Nanobody mutations against a Myxococcota EB domain-containing protein

The target was an EB domain-containing protein from Myxococcota: MRTPWLALLLLASGCAVNVGPDGLAVGGPCIDEFDCVTGSYCLRGSDFPNGTCTTNCRGDGDCRGDSRCVDLESGVCLLPCETNADCVREGYSCHEMDARATTDRVSVCTGG

The starting nanobody (VHH), numbered sequentially like the target, was: QVQLQESGGGLVMTGGSLRLSCAVSGRTFILQAMAWFRQAPGKEREFVSGMELYDGSTYSADSVKDRFTISRDKTKNTVYLQMNSLKPEDTAVYYCAATIYPPRSGISDESEYDYWGQGTQVTVSS

Modelled complex:
Amino acid sequence: MRTPWLALLLLASGCAVNVGPDGLAVGGPCIDEFDCVTGSYCLRGSDFPNGTCTTNCRGDGDCRGDSRCVDLESGVCLLPCETNADCVREGYSCHEMDARATTDRVSVCTGG
Amino acid sequence: QVQLQESGGGLVMTGGSLRLSCAVSGRTFILQAMAWFRQAPGKEREFVSGMELYDGSTYSADSVKDRFTISRDKTKNTVYLQMNSLKPEDTAVYYCAATIYPPRSGISDESEYDYWGQGTQVTVSS
């Protein structure tokens, strides 16, 4: 878990650029929007310790990589998971949330 | 919530110029795109010009692309439409529109826009 910076470097050079636990578009830590790629913002709150970069979405088609659009605020893209171990950032674990634009629930990494 | 306010409309003679402004206030989200639409009396509203804000890419309808230029001032959080060589056919109410979502159907599709200004009248006289 404490090697996210090495994973960030590898993920930043991969196909799903800027998505993942260190991703500047979706999933990576942030204090403000300048820690995220242009077009993403920093989602903060008790459910998102140390912030998470995200983008607003109407549905999954608006989200980068395999991130999922959940019905939080005006729609936000979050990292998918099957188990808590998939959520590698400290303070994050796998939770079900309502998908936006459908009645489905999806499992995503949040701090809550 | 996002609020849009147009200004700069008015009466101008054929061949003249106007610069429309769209001021954004009340922001709590990052805007992804902004555009200008216009509606003449008795006609459907039509796309004029738009900008994807994350990279500054611009698009204009063929009828105006050589005469109108969309631009922005990041420091004032304002988008402009410079209208040159105006014709009577350009007479319309001009609306500024914005979205917080990626424009999946394209920047010219008015259904992509969630926020709209109240409009500003442009009248081009002979």

All structures and binding outcomes described here came from computational prediction, and none was measured.

1. With Q32T, Y54N and P102R on the binder, the modelled complex seemed far more loosely bound than the starting one. Q32 in CDR1 had hydrogen-bonded to the backbone of target G39, Y54 in CDR2 had rested on target T38, and P102 in CDR3 had lain against target D62. The variant could not be placed reliably, and the starting design remained the incumbent.

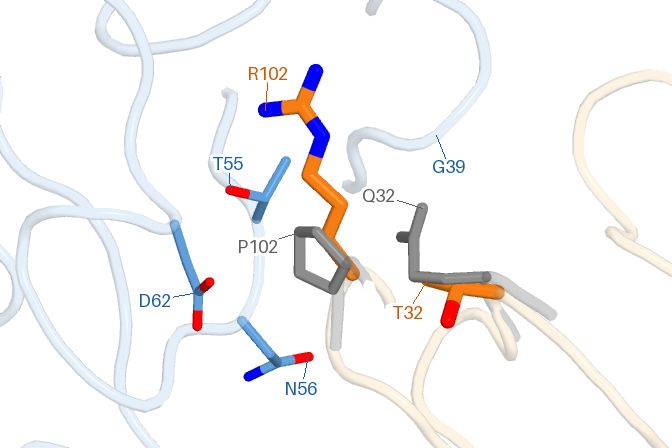
Binder P102R and Q32T with target G39, T55, N56 and D62, showing old side chains in gray, new ones in orange and target residues in blue. The close-ups each come from a single predicted structure, whose polar contacts are dashed; only those that persist from model to model count as bonds in the text.

2. I100P, P103V and R104S in the binder's CDR3 sent predicted binding sharply down against the incumbent. I100 had contacted target N56, and R104 had formed a salt bridge with target D62, while P103 had no consistent partner. No dependable binding mode emerged. Removing the charge or relocating a proline, which restricts loop shape, could have been responsible.

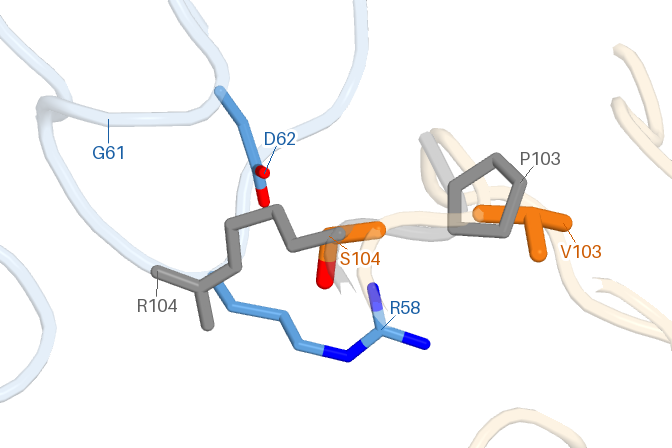
Binder R104S and P103V with target R58, G61 and D62.

3. What the Y101T and R104L variant did to predicted binding was reduce it greatly relative to the incumbent. Y101 in CDR3 had lain along target N56, C57 and R58 and hydrogen-bonded to the backbone of target S74. Threonine was probably too short to cover that surface, and leucine could not replace the R104 salt bridge, although the variant's position was too uncertain to check.

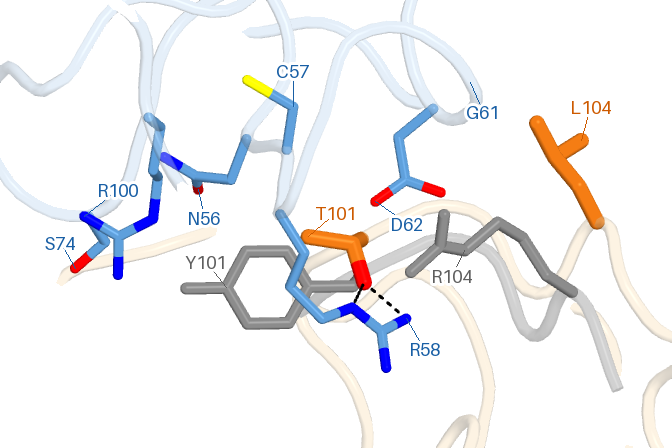
Binder Y101T and R104L with target N56, C57, R58, G61, D62 and S74.

4. With I30S, I100P and R104P, the binder was predicted to rank far below the incumbent. I30 in CDR1 had leaned on target G39 and Y41, while I100 and R104 had held CDR3 against target N56, G61 and D62. The new contacts could not be established. Two added prolines, each lacking a backbone hydrogen-bond donor, may have distorted CDR3.

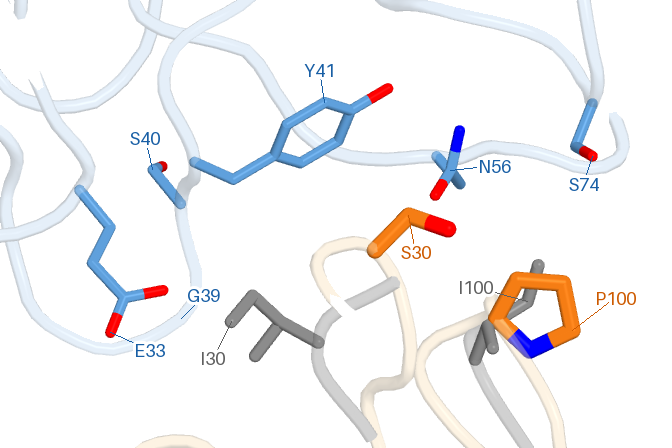
Binder I30S and I100P with target G39, Y41 and N56.

5. With Y101F and P102Y, the computed complex seemed much more loosely bound than the incumbent's. Phenylalanine kept the ring that had covered target N56 to R58 but lacked the hydroxyl, the likely link to target S74. Tyrosine put a bulky ring where proline had met target D62. Either could have disturbed CDR3, but no trustworthy arrangement was found.

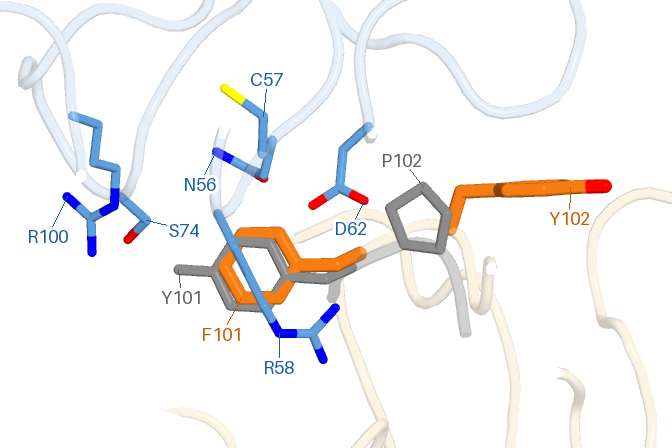
Binder Y101F and P102Y with target N56, C57, R58, D62 and S74.

6. I30G, Y54F and P102L on the binder sent predicted binding sharply up, making this variant the incumbent. G30 only grazed target G39 and Y41, F54 eased away from target T38, and L102 kept the contact with target D62. New contacts appeared elsewhere in CDR1: R27 hydrogen-bonded to target N56, and F29 settled against target E33 and Y41. Glycine may have given that loop room to reseat, though no mutation was tested alone.

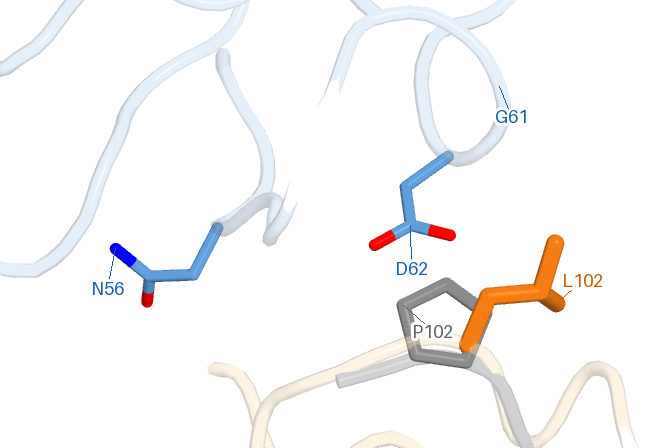
Binder P102L with target N56, G61 and D62.

7. What the F29Y and L53S variant did to predicted binding was improve it, and both mutations joined the incumbent. Y29 kept an aromatic ring against target E33 and Y41. In CDR2, S53 sat against target T38, which leucine had only brushed. A small polar residue plausibly suited that threonine better, but the two mutations' contributions could not be separated.

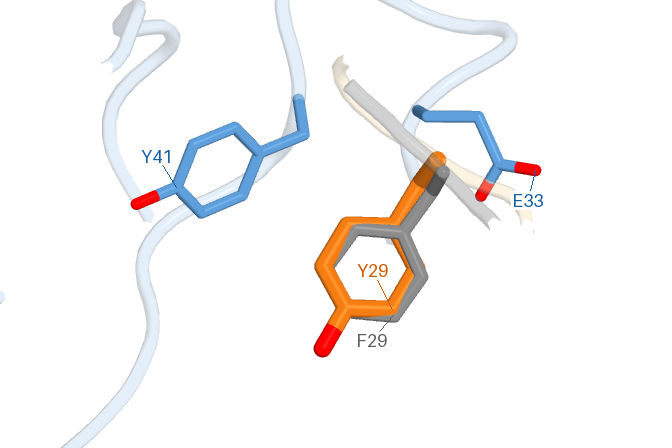
Binder F29Y with target E33 and Y41.

8. With G30M and Y101L, the binder was expected to rank far below the new incumbent. G30 had skimmed target G39, S40 and Y41, where methionine may have been too large. Leucine offered neither the flat ring that Y101 laid over target N56 to R58 nor a hydroxyl for target S74. The prediction gave no reliable placement.

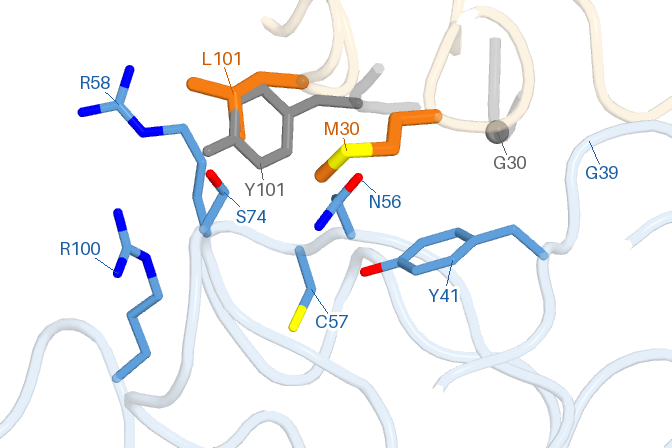
Binder Y101L and G30M with target G39, Y41, N56, C57, R58 and S74.

9. With Y29R, G30S and R104M, the modelled complex seemed far looser than the incumbent's. R29 formed a salt bridge with target E33 and reached target F34 but left target Y41, while S30 made only glancing contacts. M104 still touched target G61 but lacked the hydrogen bond that the incumbent's R104 made to that backbone. The backbone of binder L102 also lost its bond to target R58. The new charge pair apparently could not offset these losses.

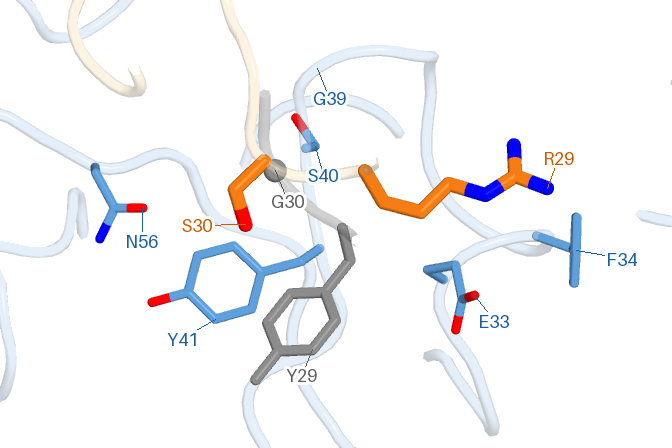
Binder Y29R and G30S with target E33, F34, G39, Y41 and N56.

10. G30D, F54L and L102Y on the binder took predicted binding steeply down from the incumbent. D30 gained a hydrogen bond to target N56, as did the backbone of binder I100. However, the incumbent's F54 had nestled against target V37, T55 and R64, whereas L54 found no lasting partner. Y102 only brushed target R58 and D62, losing the backbone bond to the former. These losses probably outweighed the added bonds.

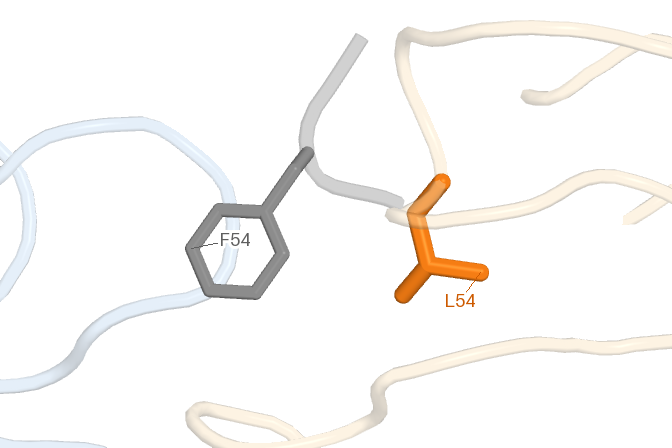
Binder F54L, with the old binder laid onto the new pose and no target residue near enough to draw.

11. What the Q32Y and F54H variant did to computed binding was reduce it greatly relative to the incumbent. Y32 lost glutamine's hydrogen bond to the backbone of target G39. The more polar H54 left target V37, T55 and R64 for a faint contact with target T38. Binder R104 also lost its packing against target G61, suggesting that the disturbance spread to CDR3.

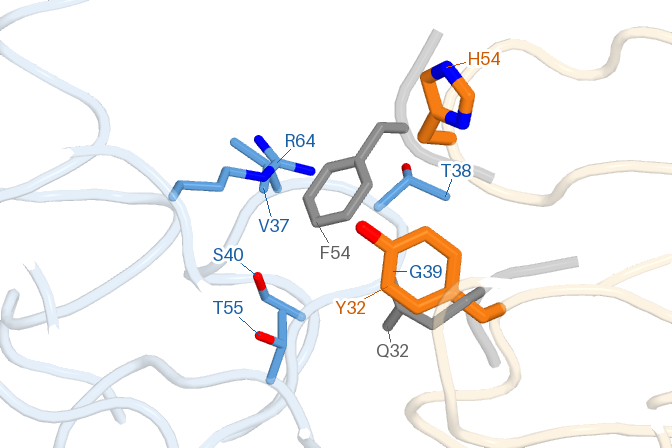
Binder F54H and Q32Y with target V37, T38, G39, T55 and R64.

12. With G30S, Y101F and L102F, the binder was predicted to rank far below the incumbent. S30 stayed in marginal contact and F102 preserved leucine's interactions. F101 still covered target N56 to R58 but lost the bond to target S74. Binder R104 lost its bond to target G61 and came near target R58, where the two positive charges may have repelled each other.

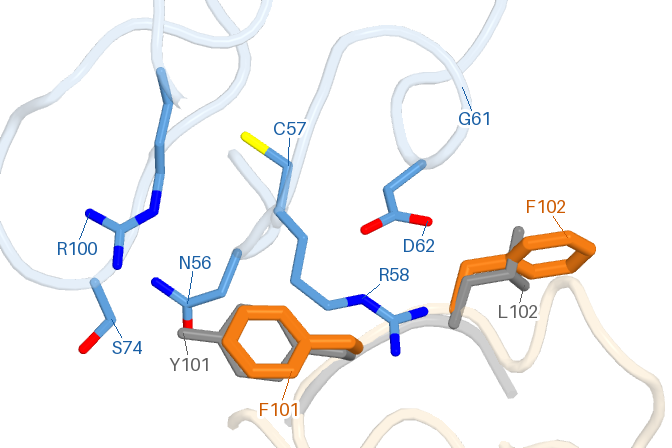
Binder Y101F and L102F with target N56, C57, R58, G61, D62 and S74.

13. With S53D and I100V, the modelled complex seemed more loosely bound than the incumbent's. D53 traded serine's contact with target T38 for a hydrogen bond to the backbone of target G39. V100 stayed against target N56, but binder R104 lost its packing against target G61. The conservative change to valine and the new bond may explain why the drop was milder than earlier ones.

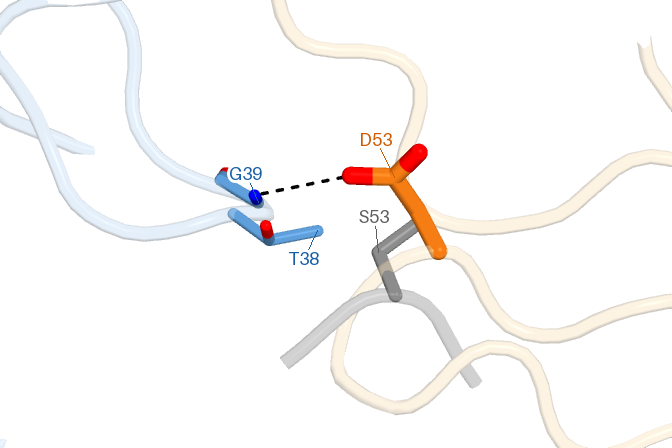
Binder S53D with target T38 and G39.

14. G30R, Q32N and I100L on the binder brought predicted binding far down against the incumbent. Arginine added bulk beside target G39 to Y41, asparagine shortened the amide side chain that had reached target G39, and leucine changed the branching next to target N56. Any of these could have spoiled the fit, but the variant had no dependable position to inspect.

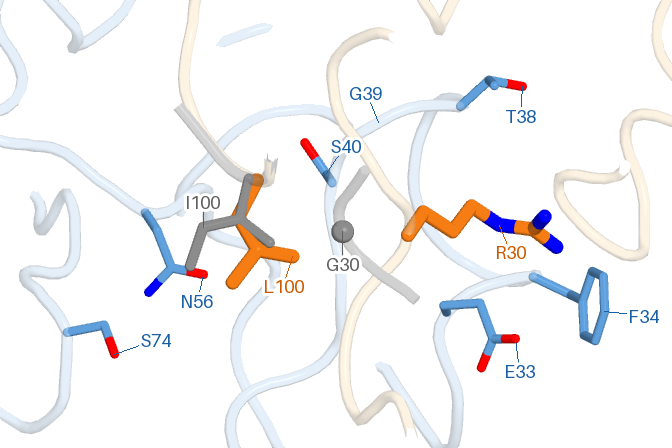
Binder G30R and I100L, laid onto the earlier design's pose, with target E33, F34, G39, S40 and N56.

15. What the F54L and Y101W variant did to predicted binding was cut it sharply relative to the incumbent. L54 held target V37 and R64 but no longer reached target T55. W101 covered target N56 to R58 without bonding to target S74. Much of the packing survived, which suggested that precise shape and hydrogen bonding mattered beyond hydrophobic contact alone.

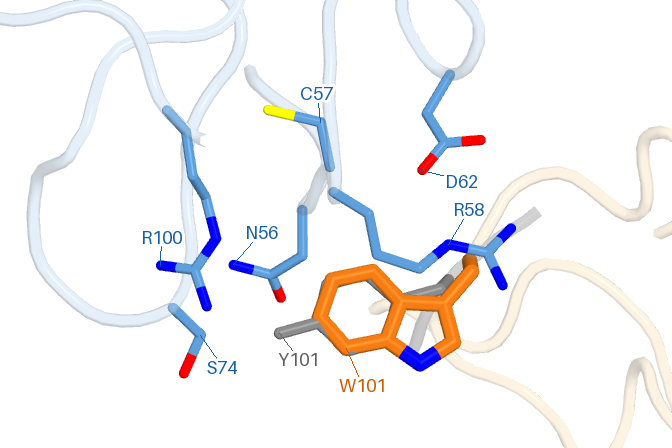
Binder Y101W with target N56, C57, R58 and S74.

16. With Q32T, I100S and Y101Q, the binder was expected to rank far below the incumbent. Threonine was probably too short for the bond Q32 had made to target G39. The other two mutations put smaller polar groups in place of the side chains covering target N56 to R58. The complex was too uncertain for new contacts to be assigned.

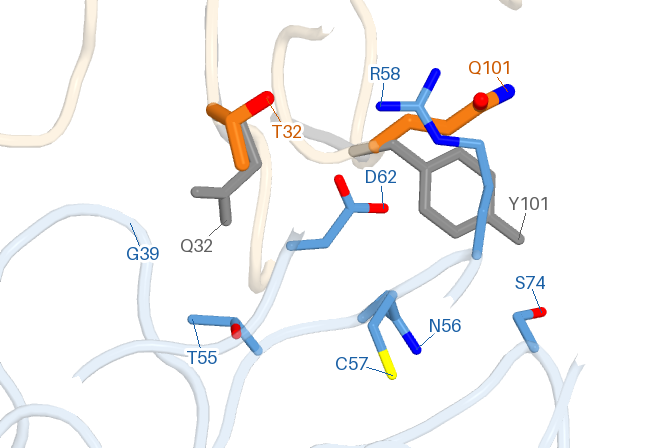
Binder Y101Q and Q32T, laid onto the earlier design's pose, with target G39, N56, C57, R58 and S74.

17. With R27P, G30D and Y101F, the computed complex seemed much more loosely bound than the incumbent's. P27 gave up arginine's hydrogen bond to target N56, and F101 again kept its packing but lost the bond to target S74. This time D30 only skimmed target G39, Y41 and N56, apparently offering little in return.

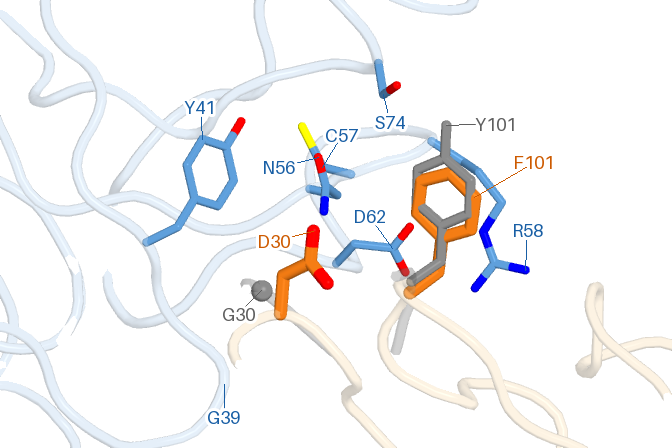
Binder Y101F and G30D with target G39, Y41, N56, C57, R58 and S74.

18. Y29K and L102V on the binder moved predicted binding sharply down from the incumbent. Like arginine before it, K29 contacted target E33 and F34 but abandoned target Y41. V102 stayed against target D62 but lost the backbone bond to target R58, perhaps because branching close to the main chain altered the loop's shape.

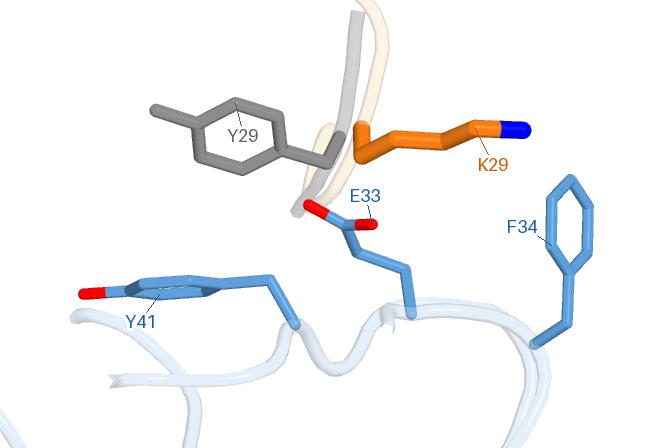
Binder Y29K with target E33, F34 and Y41.

The best design came from trial 7 and carried F29Y, I30G, L53S, Y54F and P102L. It had a confidently modelled interface and was predicted to bind far better than the starting nanobody.

Its sequence was: QVQLQESGGGLVMTGGSLRLSCAVSGRTYGLQAMAWFRQAPGKEREFVSGMESFDGSTYSADSVKDRFTISRDKTKNTVYLQMNSLKPEDTAVYYCAATIYLPRSGISDESEYDYWGQGTQVTVSS

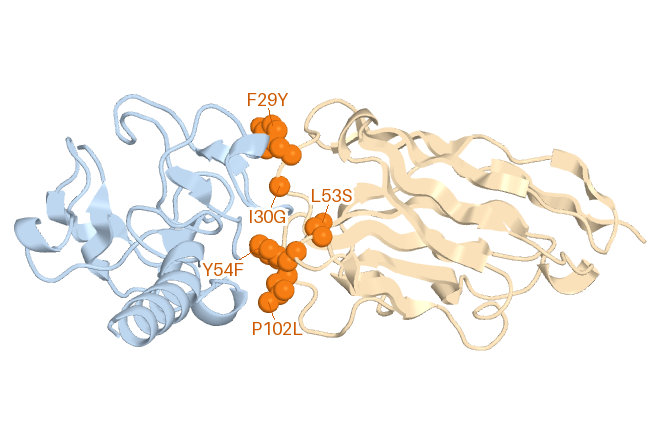
The whole final complex, with the target pale blue, the binder pale orange and the side chains that differ from the start as orange spheres.

Because every trial combined mutations, the preferences at single positions were inferences. In CDR3, the predictions favored I100 against target N56 and a tyrosine at 101, covering target N56 to R58 and bonding to the backbone of target S74. They also favored L102 against target D62, with its backbone bonded to target R58, and R104 bonded to target G61. Two unmutated binder residues added support: E112 formed a salt bridge with target R58, and framework K74 hydrogen-bonded to target T38.

In CDR1, the predictions favored R27 and Q32 as hydrogen-bond partners for target N56 and G39, an aromatic ring at 29 against target E33 and Y41, and glycine at 30. In CDR2, they favored a small serine at 53 beside target T38 and phenylalanine at 54 against target V37, T55 and R64. They weighed against a positive charge at binder position 29, a side chain at 30, a smaller or more polar residue at 54, added prolines in CDR3, and any replacement of Y101. New salt bridges or hydrogen bonds did not improve predicted binding when established contacts were lost along the way.